Student: The target is a bacterial protein containing a cyclic nucleotide-binding domain: MTHPEILLKQVPLFRFLRAEDSRHLAALLQKQTLRKGDSLFREGEEGHSLYMITAGKIKILRQSRDGDEVILAVLSAGDFCGEMALLDGLPRSADAVAAEETHLYGLNRKDFRFFRRICG

The starting design is a 63-residue minibinder: PPSPAARIIARFFVEAMIKEIKRFGKEHLKRYIKAFRKWLKENGFSDEEVEEFINAIREGVKQ

Here is the predicted structure of the unmutated complex.
């Protein structure tokens, strides 16, 4: 069984936290696996979660006016996306789609607010 | 007074917001700053500290 804190050390948020705080935050994470082509989220949707990638690849893309896909970034292990959702329910800025089998952890805004209250 | 974790998270959001704006443009910048100010105040940062974080975002976006 892989320990989530070890897998997430590539993500700057977890790398710099004290071990106690990292353990509290890790306990709130929801593991998710995507298959190639699965949508993680779509542009314009209300954001609820930050996602942190531990394996695989996520394409960040937008549709052009002509309907063509414009790839803005490809994220891999150690990368994260959707982080603005932790601050507010702002619409997602782009689509996020798995380019291959992808393993990630989600942190929703409600759990993030709870973490804030117990640490400090 | 902000916790050590809150300070690390604040720095994480500064970097994340700069990346977001550089990638997607400034359309949502005002909304992001408004939300971040609220979060900082809720986590015990002083008005002076809040403006320091906001200025760091503005400077980072210019580069």
């Amino acid at each position: 069984m892989t320990h989530p804190e070890i897998l997430l050390k590539q993500v700057p948020l977890f790398r710099f936290l004290r071990a106690e705080d990292s353990r509290h935050l890790a306990a709130l994470l929801q593991k998710q696996t995507l298959r190639k082509g699965d949508s993680l989220f779509r542009e314009g949707e209300e954001g609820h979660s930050l996602y942190m990638i531990t394996a695989g690849k996520i394409k960040i893309l937008r549709q052009s006016r002509d309907g063509d896909e414009v790839i803005l970034a490809v994220l891999s292990a150690g990368d994260f996306c959707g982080e603005m959702a932790l601050l507010d329910g702002l619409p997602r800025s782009a689509d996020a789609v798995a380019a291959e089998e992808t393993h990630l952890y989600g942190l929703n805004r409600k759990d993030f607010r709870f973490f804030r209250r117990i640490c400090g | 007074p902000p916790s050590p974790a809150a300070r690390i998270i604040a720095r994480f959001f500064v970097e994340a917001m700069i990346k977001e704006i550089k990638r997607f443009g400034k359309e949502h910048l005002k909304r992001y700053i408004k939300a971040f100010r609220k979060w900082l105040k809720e986590n015990g940062f002083s008005d002076e500290e809040v403006e320091e974080f906001i200025n760091a975002i503005r400077e980072g976006v210019k580069q």

What is the site like?

Tutor: The target offers hydrophobic surface around Leu13, Phe80, Met84, Leu87 and Phe112, a patch around Ile60, Leu72 and Ala94, and a loop bearing Leu90, Pro91 and Ser93. Its charges include Arg62, Glu83 and Arg116. Two binder helices cover this ground. All structures here, and all verdicts on binding, are computed rather than measured.

Student: The starting design is our incumbent until something beats it. The first step swaps arginine 31 to phenylalanine and alanine 35 to glutamate, in the binder's second helix. They touch target Leu90 and Leu87, respectively.

Tutor: Predicted binding is greatly reduced, and the variant cannot be placed reliably on the target. A carboxylate beside leucine may be costly, but either swap could be responsible.

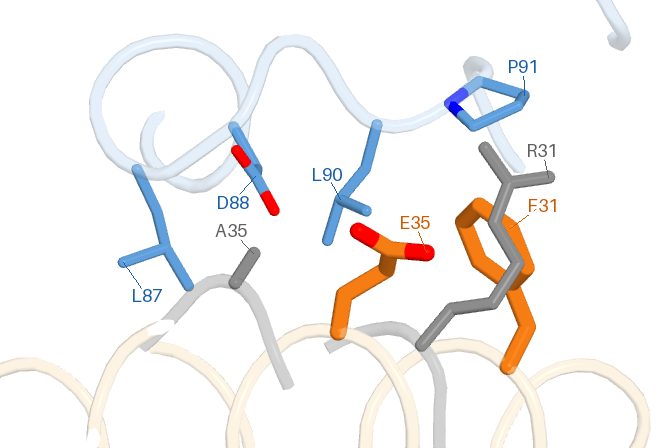
Arginine 31 to phenylalanine and alanine 35 to glutamate near target Leu87 and Leu90, with old side chains gray, new ones orange and target residues blue. Here and below, any dashes link polar atoms that lie close in one sampled model; the text goes by what most predictions agree on, which may be fewer bonds.

Student: What about alanine 5 to histidine, phenylalanine 12 to leucine and phenylalanine 13 to valine, in the first helix? Ala5 grazes target Leu17 and Asp21. Phe12 meets target Leu13, Phe80 and Glu83, and Phe13 meets Leu86, Leu87 and Phe112.

Tutor: That is a far poorer predicted binder, with no dependable placement. Shrinking both rings probably leaves hydrophobic space unfilled.

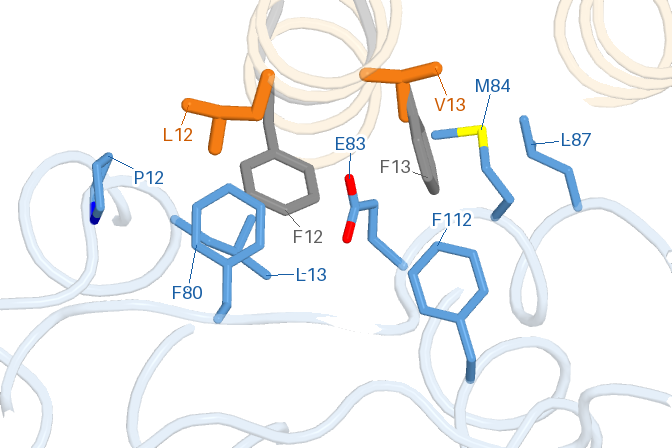
Phenylalanine 12 to leucine and phenylalanine 13 to valine, overlaid on the earlier pose, with target Leu13, Phe80 and Leu87.

Student: Next come alanine 16 to valine, alanine 35 to leucine and asparagine 43 to phenylalanine. The old residues touch target Glu83, Leu87 and Arg116, in that order.

Tutor: It is predicted to bind much worse, and its position is uncertain. Each swap adds bulk, so crowding is plausible.

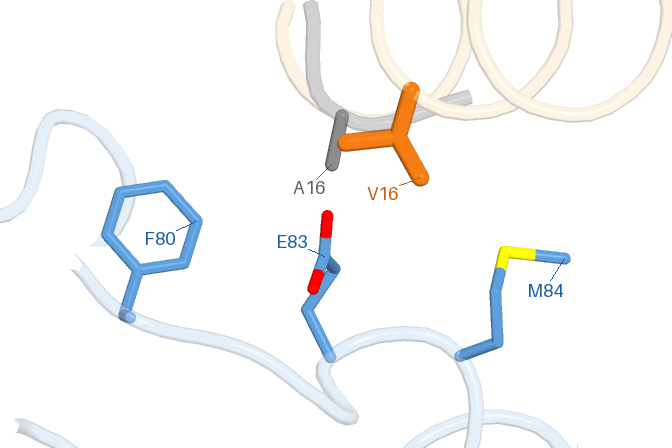
Alanine 16 to valine beside target Phe80, Glu83 and Met84.

Student: And phenylalanine 13 to tyrosine with glutamate 20 to glutamine? Phe13 lies in its leucine-rich patch. Glu20 touches target Met84, hydrogen-bonds to Ser93 and sits near the like-charged Glu83.

Tutor: Predicted binding is reduced. Gln20 keeps the Met84 and Ser93 contacts without the repulsion. Tyr13 hydrogen-bonds to the backbone of target Glu83 and touches Met84 and Leu87, but leaves Leu86 and Phe112. The lost hydrophobic contact may outweigh the polar gains.

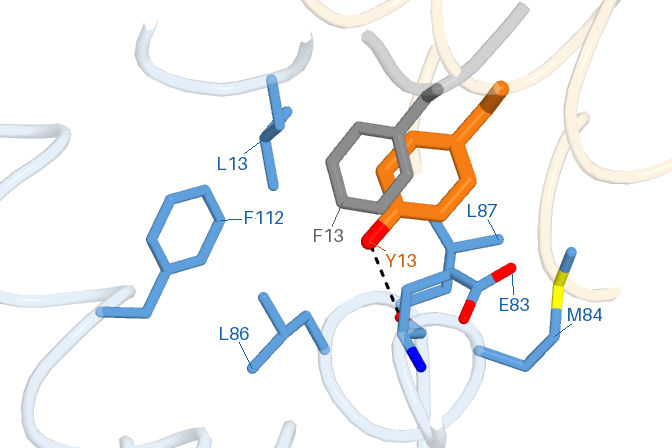
Phenylalanine 13 to tyrosine among target Glu83, Leu86, Leu87 and Phe112.

Student: Suppose we swap phenylalanine 12 to tyrosine, phenylalanine 13 to leucine and tyrosine 32 to histidine. The first two face target Phe80 and Leu87, among others, while Tyr32 rests against Met84 and Leu90.

Tutor: The variant is a much poorer predicted binder and has no clear docking position. Added polarity at 12 and 32, or lost bulk at 13, could spoil the hydrophobic fit.

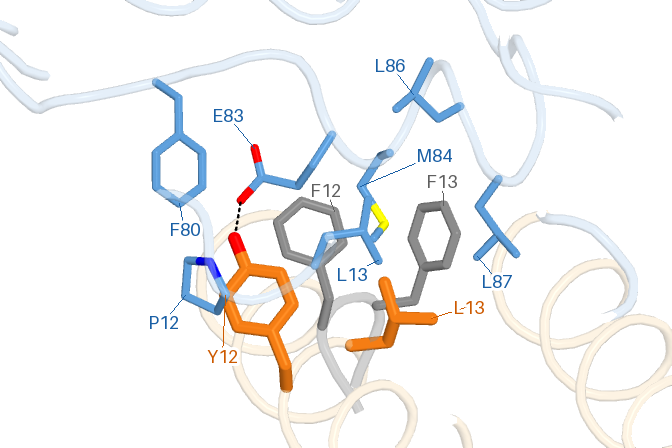
Phenylalanine 12 to tyrosine and phenylalanine 13 to leucine near target Leu13, Phe80 and Leu87.

Student: How about phenylalanine 12 to valine and phenylalanine 24 to threonine? Phe12 covers target Leu13 and Phe80, and Phe24 nestles among Ile60, Arg62, Leu72, Ser93 and Ala94.

Tutor: Predicted binding is sharply reduced, leaving no trustworthy complex. Short, branched side chains probably cannot reach what the rings reach.

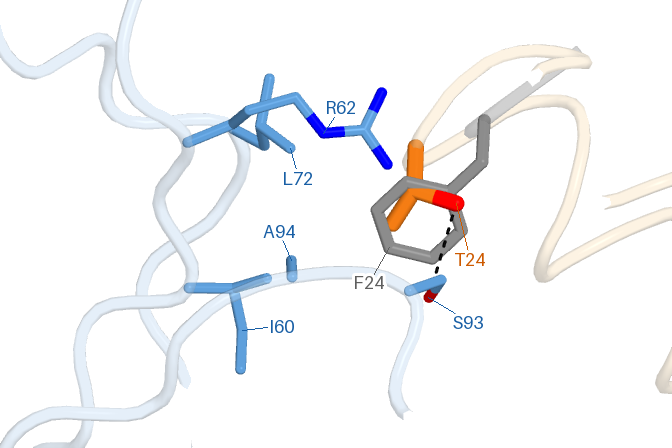
Phenylalanine 24 to threonine among target Ile60, Arg62, Leu72 and Ala94.

Student: Then isoleucine 9 to tyrosine and phenylalanine 24 to histidine? Ile9 touches target Leu13, Phe112 and Phe115, and Phe24 occupies the Ile60 patch.

Tutor: This pair is predicted to bind far worse, with the arrangement unresolved. Histidine may be too polar for that patch, or tyrosine too large at 9.

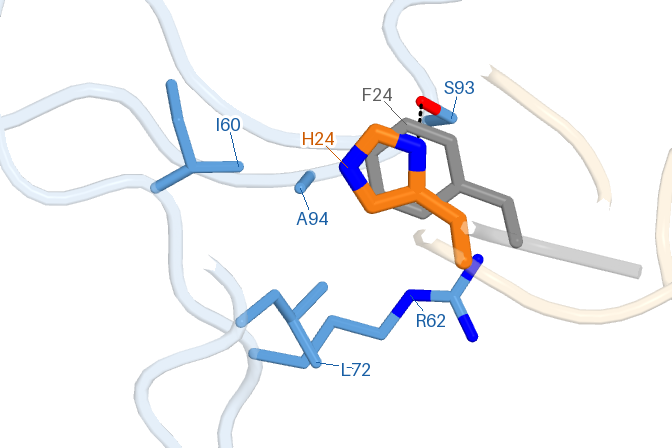
Phenylalanine 24 to histidine beside target Ile60, Leu72 and Ala94.

Student: Now arginine 23 to aspartate and phenylalanine 36 to lysine. Arg23 only brushes target Leu72 and Ala73, while Phe36 leans on Leu87.

Tutor: The result is a far poorer predicted binder that cannot be positioned with confidence. Lysine puts a charge on a hydrophobic face, and aspartate may weaken the helix.

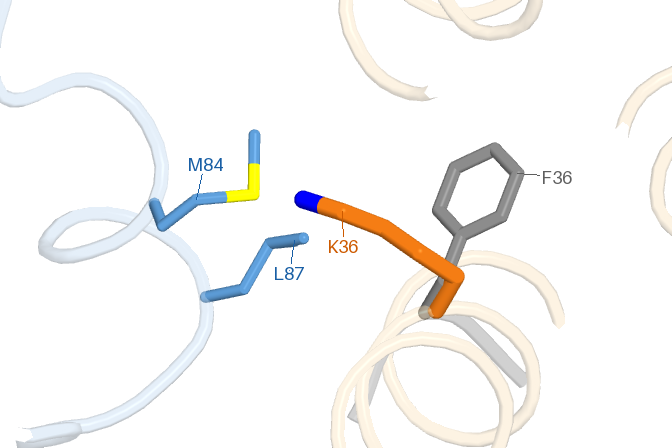
Phenylalanine 36 to lysine, overlaid on the earlier pose, near target Met84 and Leu87.

Student: What of isoleucine 9 to valine and alanine 16 to leucine? Ile9 faces target Leu13, Phe112 and Phe115, and Ala16 faces Glu83.

Tutor: Predicted binding is heavily reduced, and no reliable pose emerges. As with valine earlier, position 16 may lack room, though neither swap there comes alone.

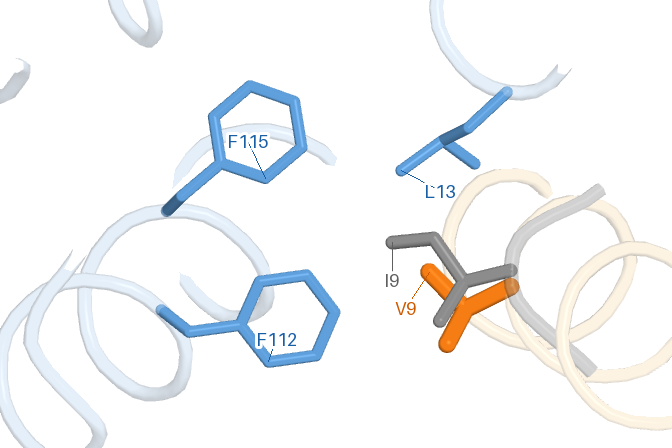
Isoleucine 9 to valine beside target Leu13, Phe112 and Phe115.

Student: Consider isoleucine 9 to glutamate and tyrosine 32 to phenylalanine. Ile9 has those same hydrophobic neighbors, and Tyr32 has target Met84 and Leu90.

Tutor: This is a better predicted binder, and it becomes the incumbent with both swaps. Glu9 gives up target Phe112 and Phe115, keeps Leu13 and forms a salt bridge with Arg116. Phe32 keeps Leu90 but loses Met84. Binder Phe24 also gains a backbone hydrogen bond to target Arg62. The charge pairing is a likely contributor, though removing the hydroxyl at 32 may matter too.

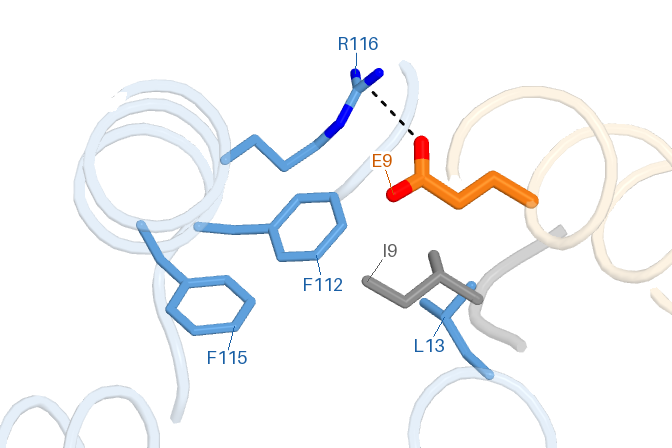
Isoleucine 9 to glutamate with target Leu13, Phe112 and Arg116.

Student: From there, what about arginine 31 to aspartate and phenylalanine 32 to tryptophan? Arg31 now touches target Pro91, and Phe32 touches Leu90.

Tutor: It is predicted to bind worse. Trp32 reaches both Met84 and Leu90, and binder Lys19 gains a salt bridge to target Glu83, but Asp31 merely skims Leu90. Losing the long side chain against Pro91 may cost more than the larger ring returns.

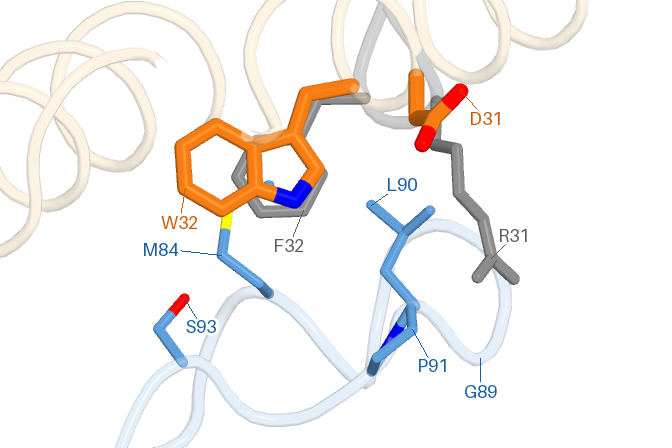
Phenylalanine 32 to tryptophan and arginine 31 to aspartate near target Met84, Leu90 and Pro91.

Student: Take phenylalanine 13 to leucine, glutamate 20 to lysine and phenylalanine 24 to glutamate. Phe13 contacts target Leu86 and Leu87, Glu20 bonds to Ser93, and Phe24 fills the Ile60 patch.

Tutor: Predicted binding is greatly reduced, with no credible placement. Burying a carboxylate at 24 could swamp any attraction between Lys20 and target Glu83.

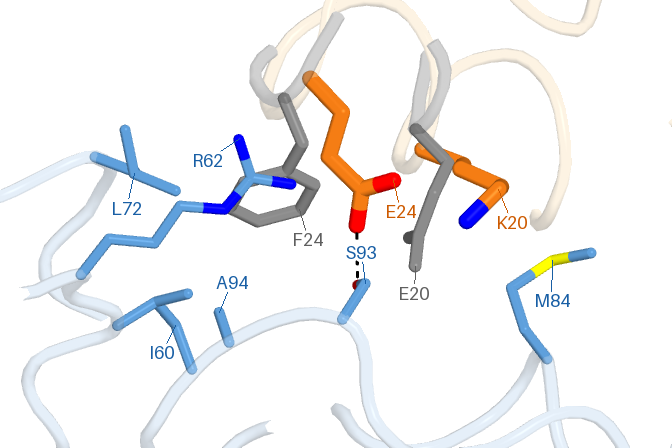
Phenylalanine 24 to glutamate and glutamate 20 to lysine near target Ile60, Met84 and Ser93.

Student: And phenylalanine 24 to glycine, histidine 28 to tyrosine and alanine 35 to glycine? They touch the target's Ile60 patch, Pro91 and Leu90, respectively.

Tutor: That makes a much poorer predicted binder, whose location is unclear. Glycines remove contact surface and tend to loosen helices, which may hide any effect of Tyr28.

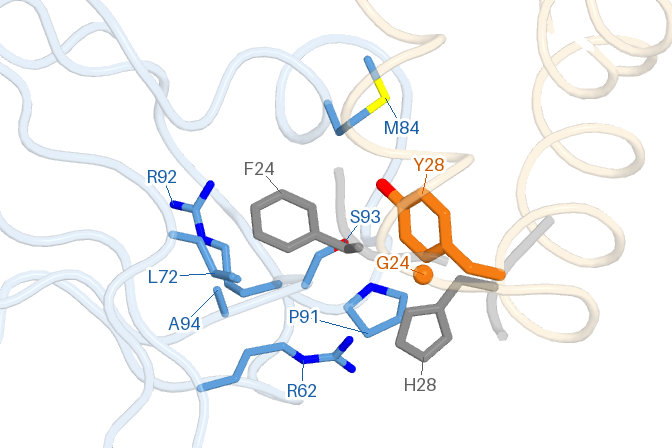
Phenylalanine 24 to glycine and histidine 28 to tyrosine, overlaid on the earlier pose, with target Leu72, Pro91 and Ser93.

Student: Next is alanine 6 to phenylalanine with glutamate 9 to glycine. Ala6 has no consistent target contact, while Glu9 touches target Leu13 and pairs with Arg116.

Tutor: The variant is predicted to bind far worse and finds no settled position. Glycine cannot make the salt bridge, though the added ring could also interfere.

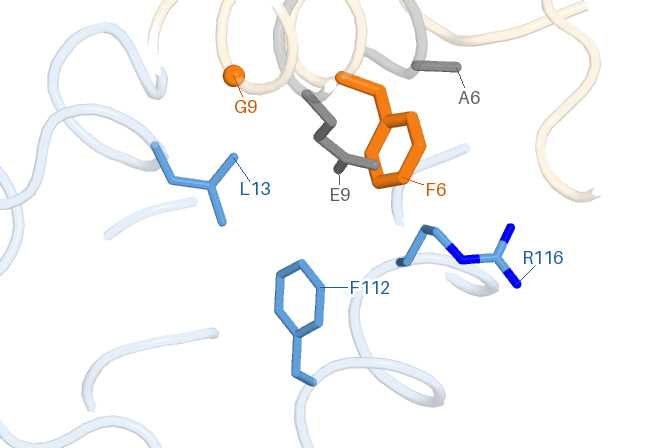
Glutamate 9 to glycine and alanine 6 to phenylalanine near target Leu13, Phe112 and Arg116.

Student: What happens with glutamate 9 to aspartate, phenylalanine 24 to tyrosine and arginine 31 to lysine? Their target partners include Arg116, the Ile60 patch and Pro91, in that order.

Tutor: Predicted binding is improved, and all three enter the incumbent. Asp9 retains the salt bridge, and Lys31 stays against Pro91. Tyr24 keeps its patch and backbone hydrogen bond but no longer nestles against Arg62. Binder Ala5 now touches target Arg116, Lys19 pairs with Glu83, and Phe32 reaches Met84. These conservative swaps may let the helices seat more closely, but none can be singled out.

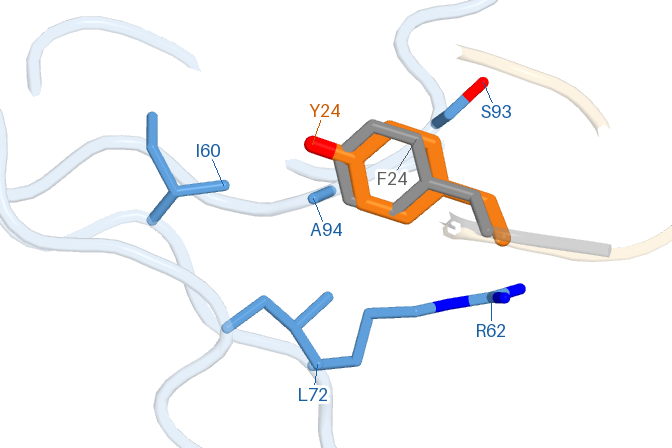
Phenylalanine 24 to tyrosine among target Ile60, Arg62, Leu72 and Ala94.

Student: Then tyrosine 24 to phenylalanine and histidine 28 to glutamine? Tyr24 sits against target Ile60, Leu72, Ser93 and Ala94, and His28 against Pro91.

Tutor: It is predicted to bind better, so both swaps carry into the incumbent. Phe24 again lies against target Arg62, and Gln28 keeps Pro91 while hydrogen-bonding to Ser93. Together these may outweigh losses elsewhere, including binder Glu27's salt bridge to target Arg62.

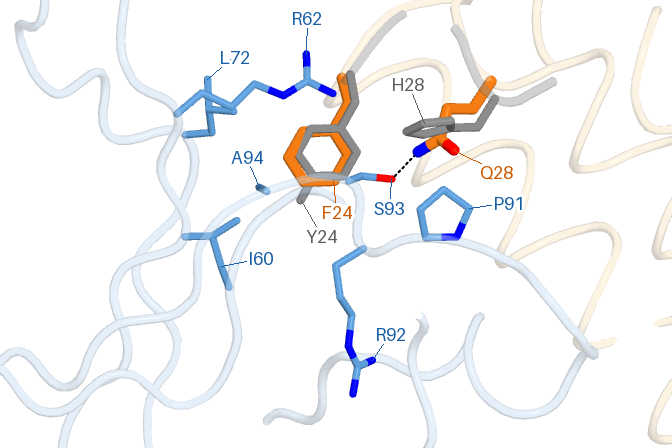
Tyrosine 24 to phenylalanine and histidine 28 to glutamine near target Arg62, Pro91 and Ser93.

Student: How about aspartate 9 to isoleucine and glutamine 28 to histidine? Asp9 touches target Leu13 and pairs with Arg116, while Gln28 touches Pro91 and bonds to Ser93.

Tutor: This is a far poorer predicted binder. Ile9 touches target Leu13, Phe112 and Arg116, and His28 still touches Pro91, but the salt bridge and hydrogen bond are gone. Hydrophobic contact apparently does not make up for losing both.

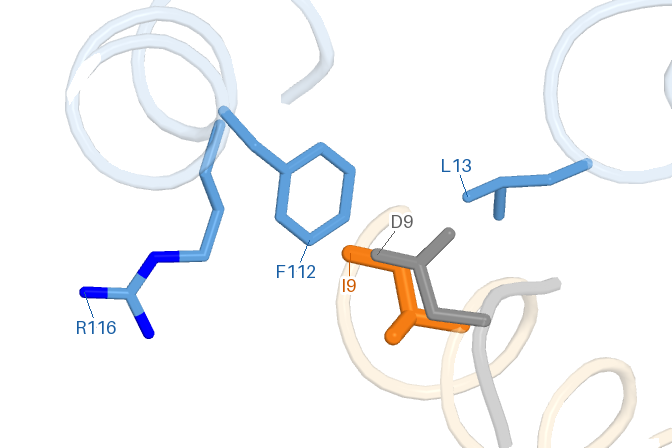
Aspartate 9 to isoleucine beside target Leu13, Phe112 and Arg116.

Student: And alanine 5 to glycine, alanine 16 to arginine and phenylalanine 24 to tyrosine? They meet target Arg116, Glu83 and the Ile60 patch, respectively.

Tutor: Predicted binding is sharply reduced, and the complex is poorly defined. Tyr24 is tolerated in an earlier incumbent, so crowding at 16 or helix loosening at 5 seems likelier.

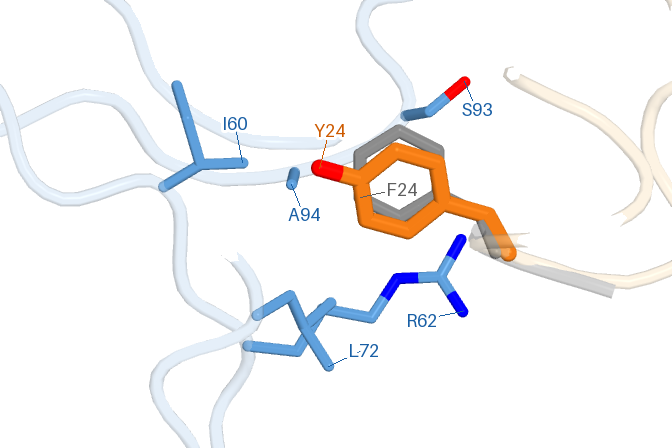
Phenylalanine 24 to tyrosine, overlaid on the earlier pose, with target Ile60, Arg62 and Leu72.

Student: Which design comes out on top?

Tutor: The incumbent with Asp9, Gln28, Lys31 and Phe32. It is predicted to bind far better than the start, with a confidently modelled interface. Its sequence is: PPSPAARIDARFFVEAMIKEIKRFGKEQLKKFIKAFRKWLKENGFSDEEVEEFINAIREGVKQ

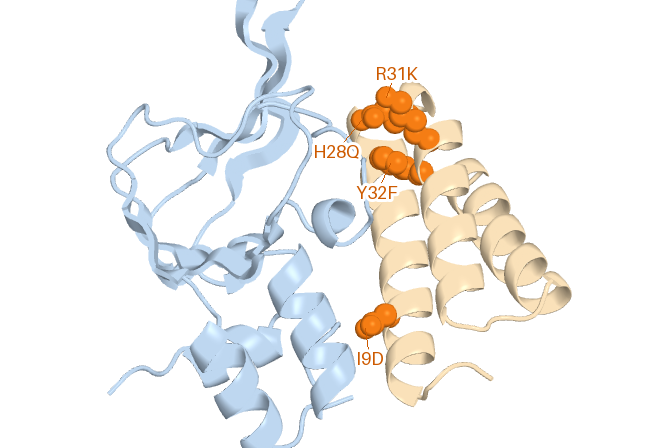
The whole final complex, with the target pale blue, the binder pale orange and side chains that differ from the start as orange spheres.

Student: So what does this target want from a binder?

Tutor: The predictions favor an aromatic core with polar partners around it. Keep phenylalanine at binder position 12 against target Leu13 and Phe80, at 13 against Leu86 and Leu87, at 24 in the Ile60 patch, and at 32 against Met84 and Leu90. Tyrosine can also serve at 24, and binder Trp39 helps cover target Leu87.

They also favor an acid at 9 for target Arg116, glutamine at 28 and glutamate at 20 for Ser93, and a long basic side chain at 31. Binder Lys19 and Lys38 pair with target Glu83 and Asp88.

Avoid shrinking or charging the core rings, enlarging the alanines at 16 and 35, and putting glycine in the helices. Since every step combines swaps, these preferences are inferences from the pattern, and firmer for combinations than for any single residue.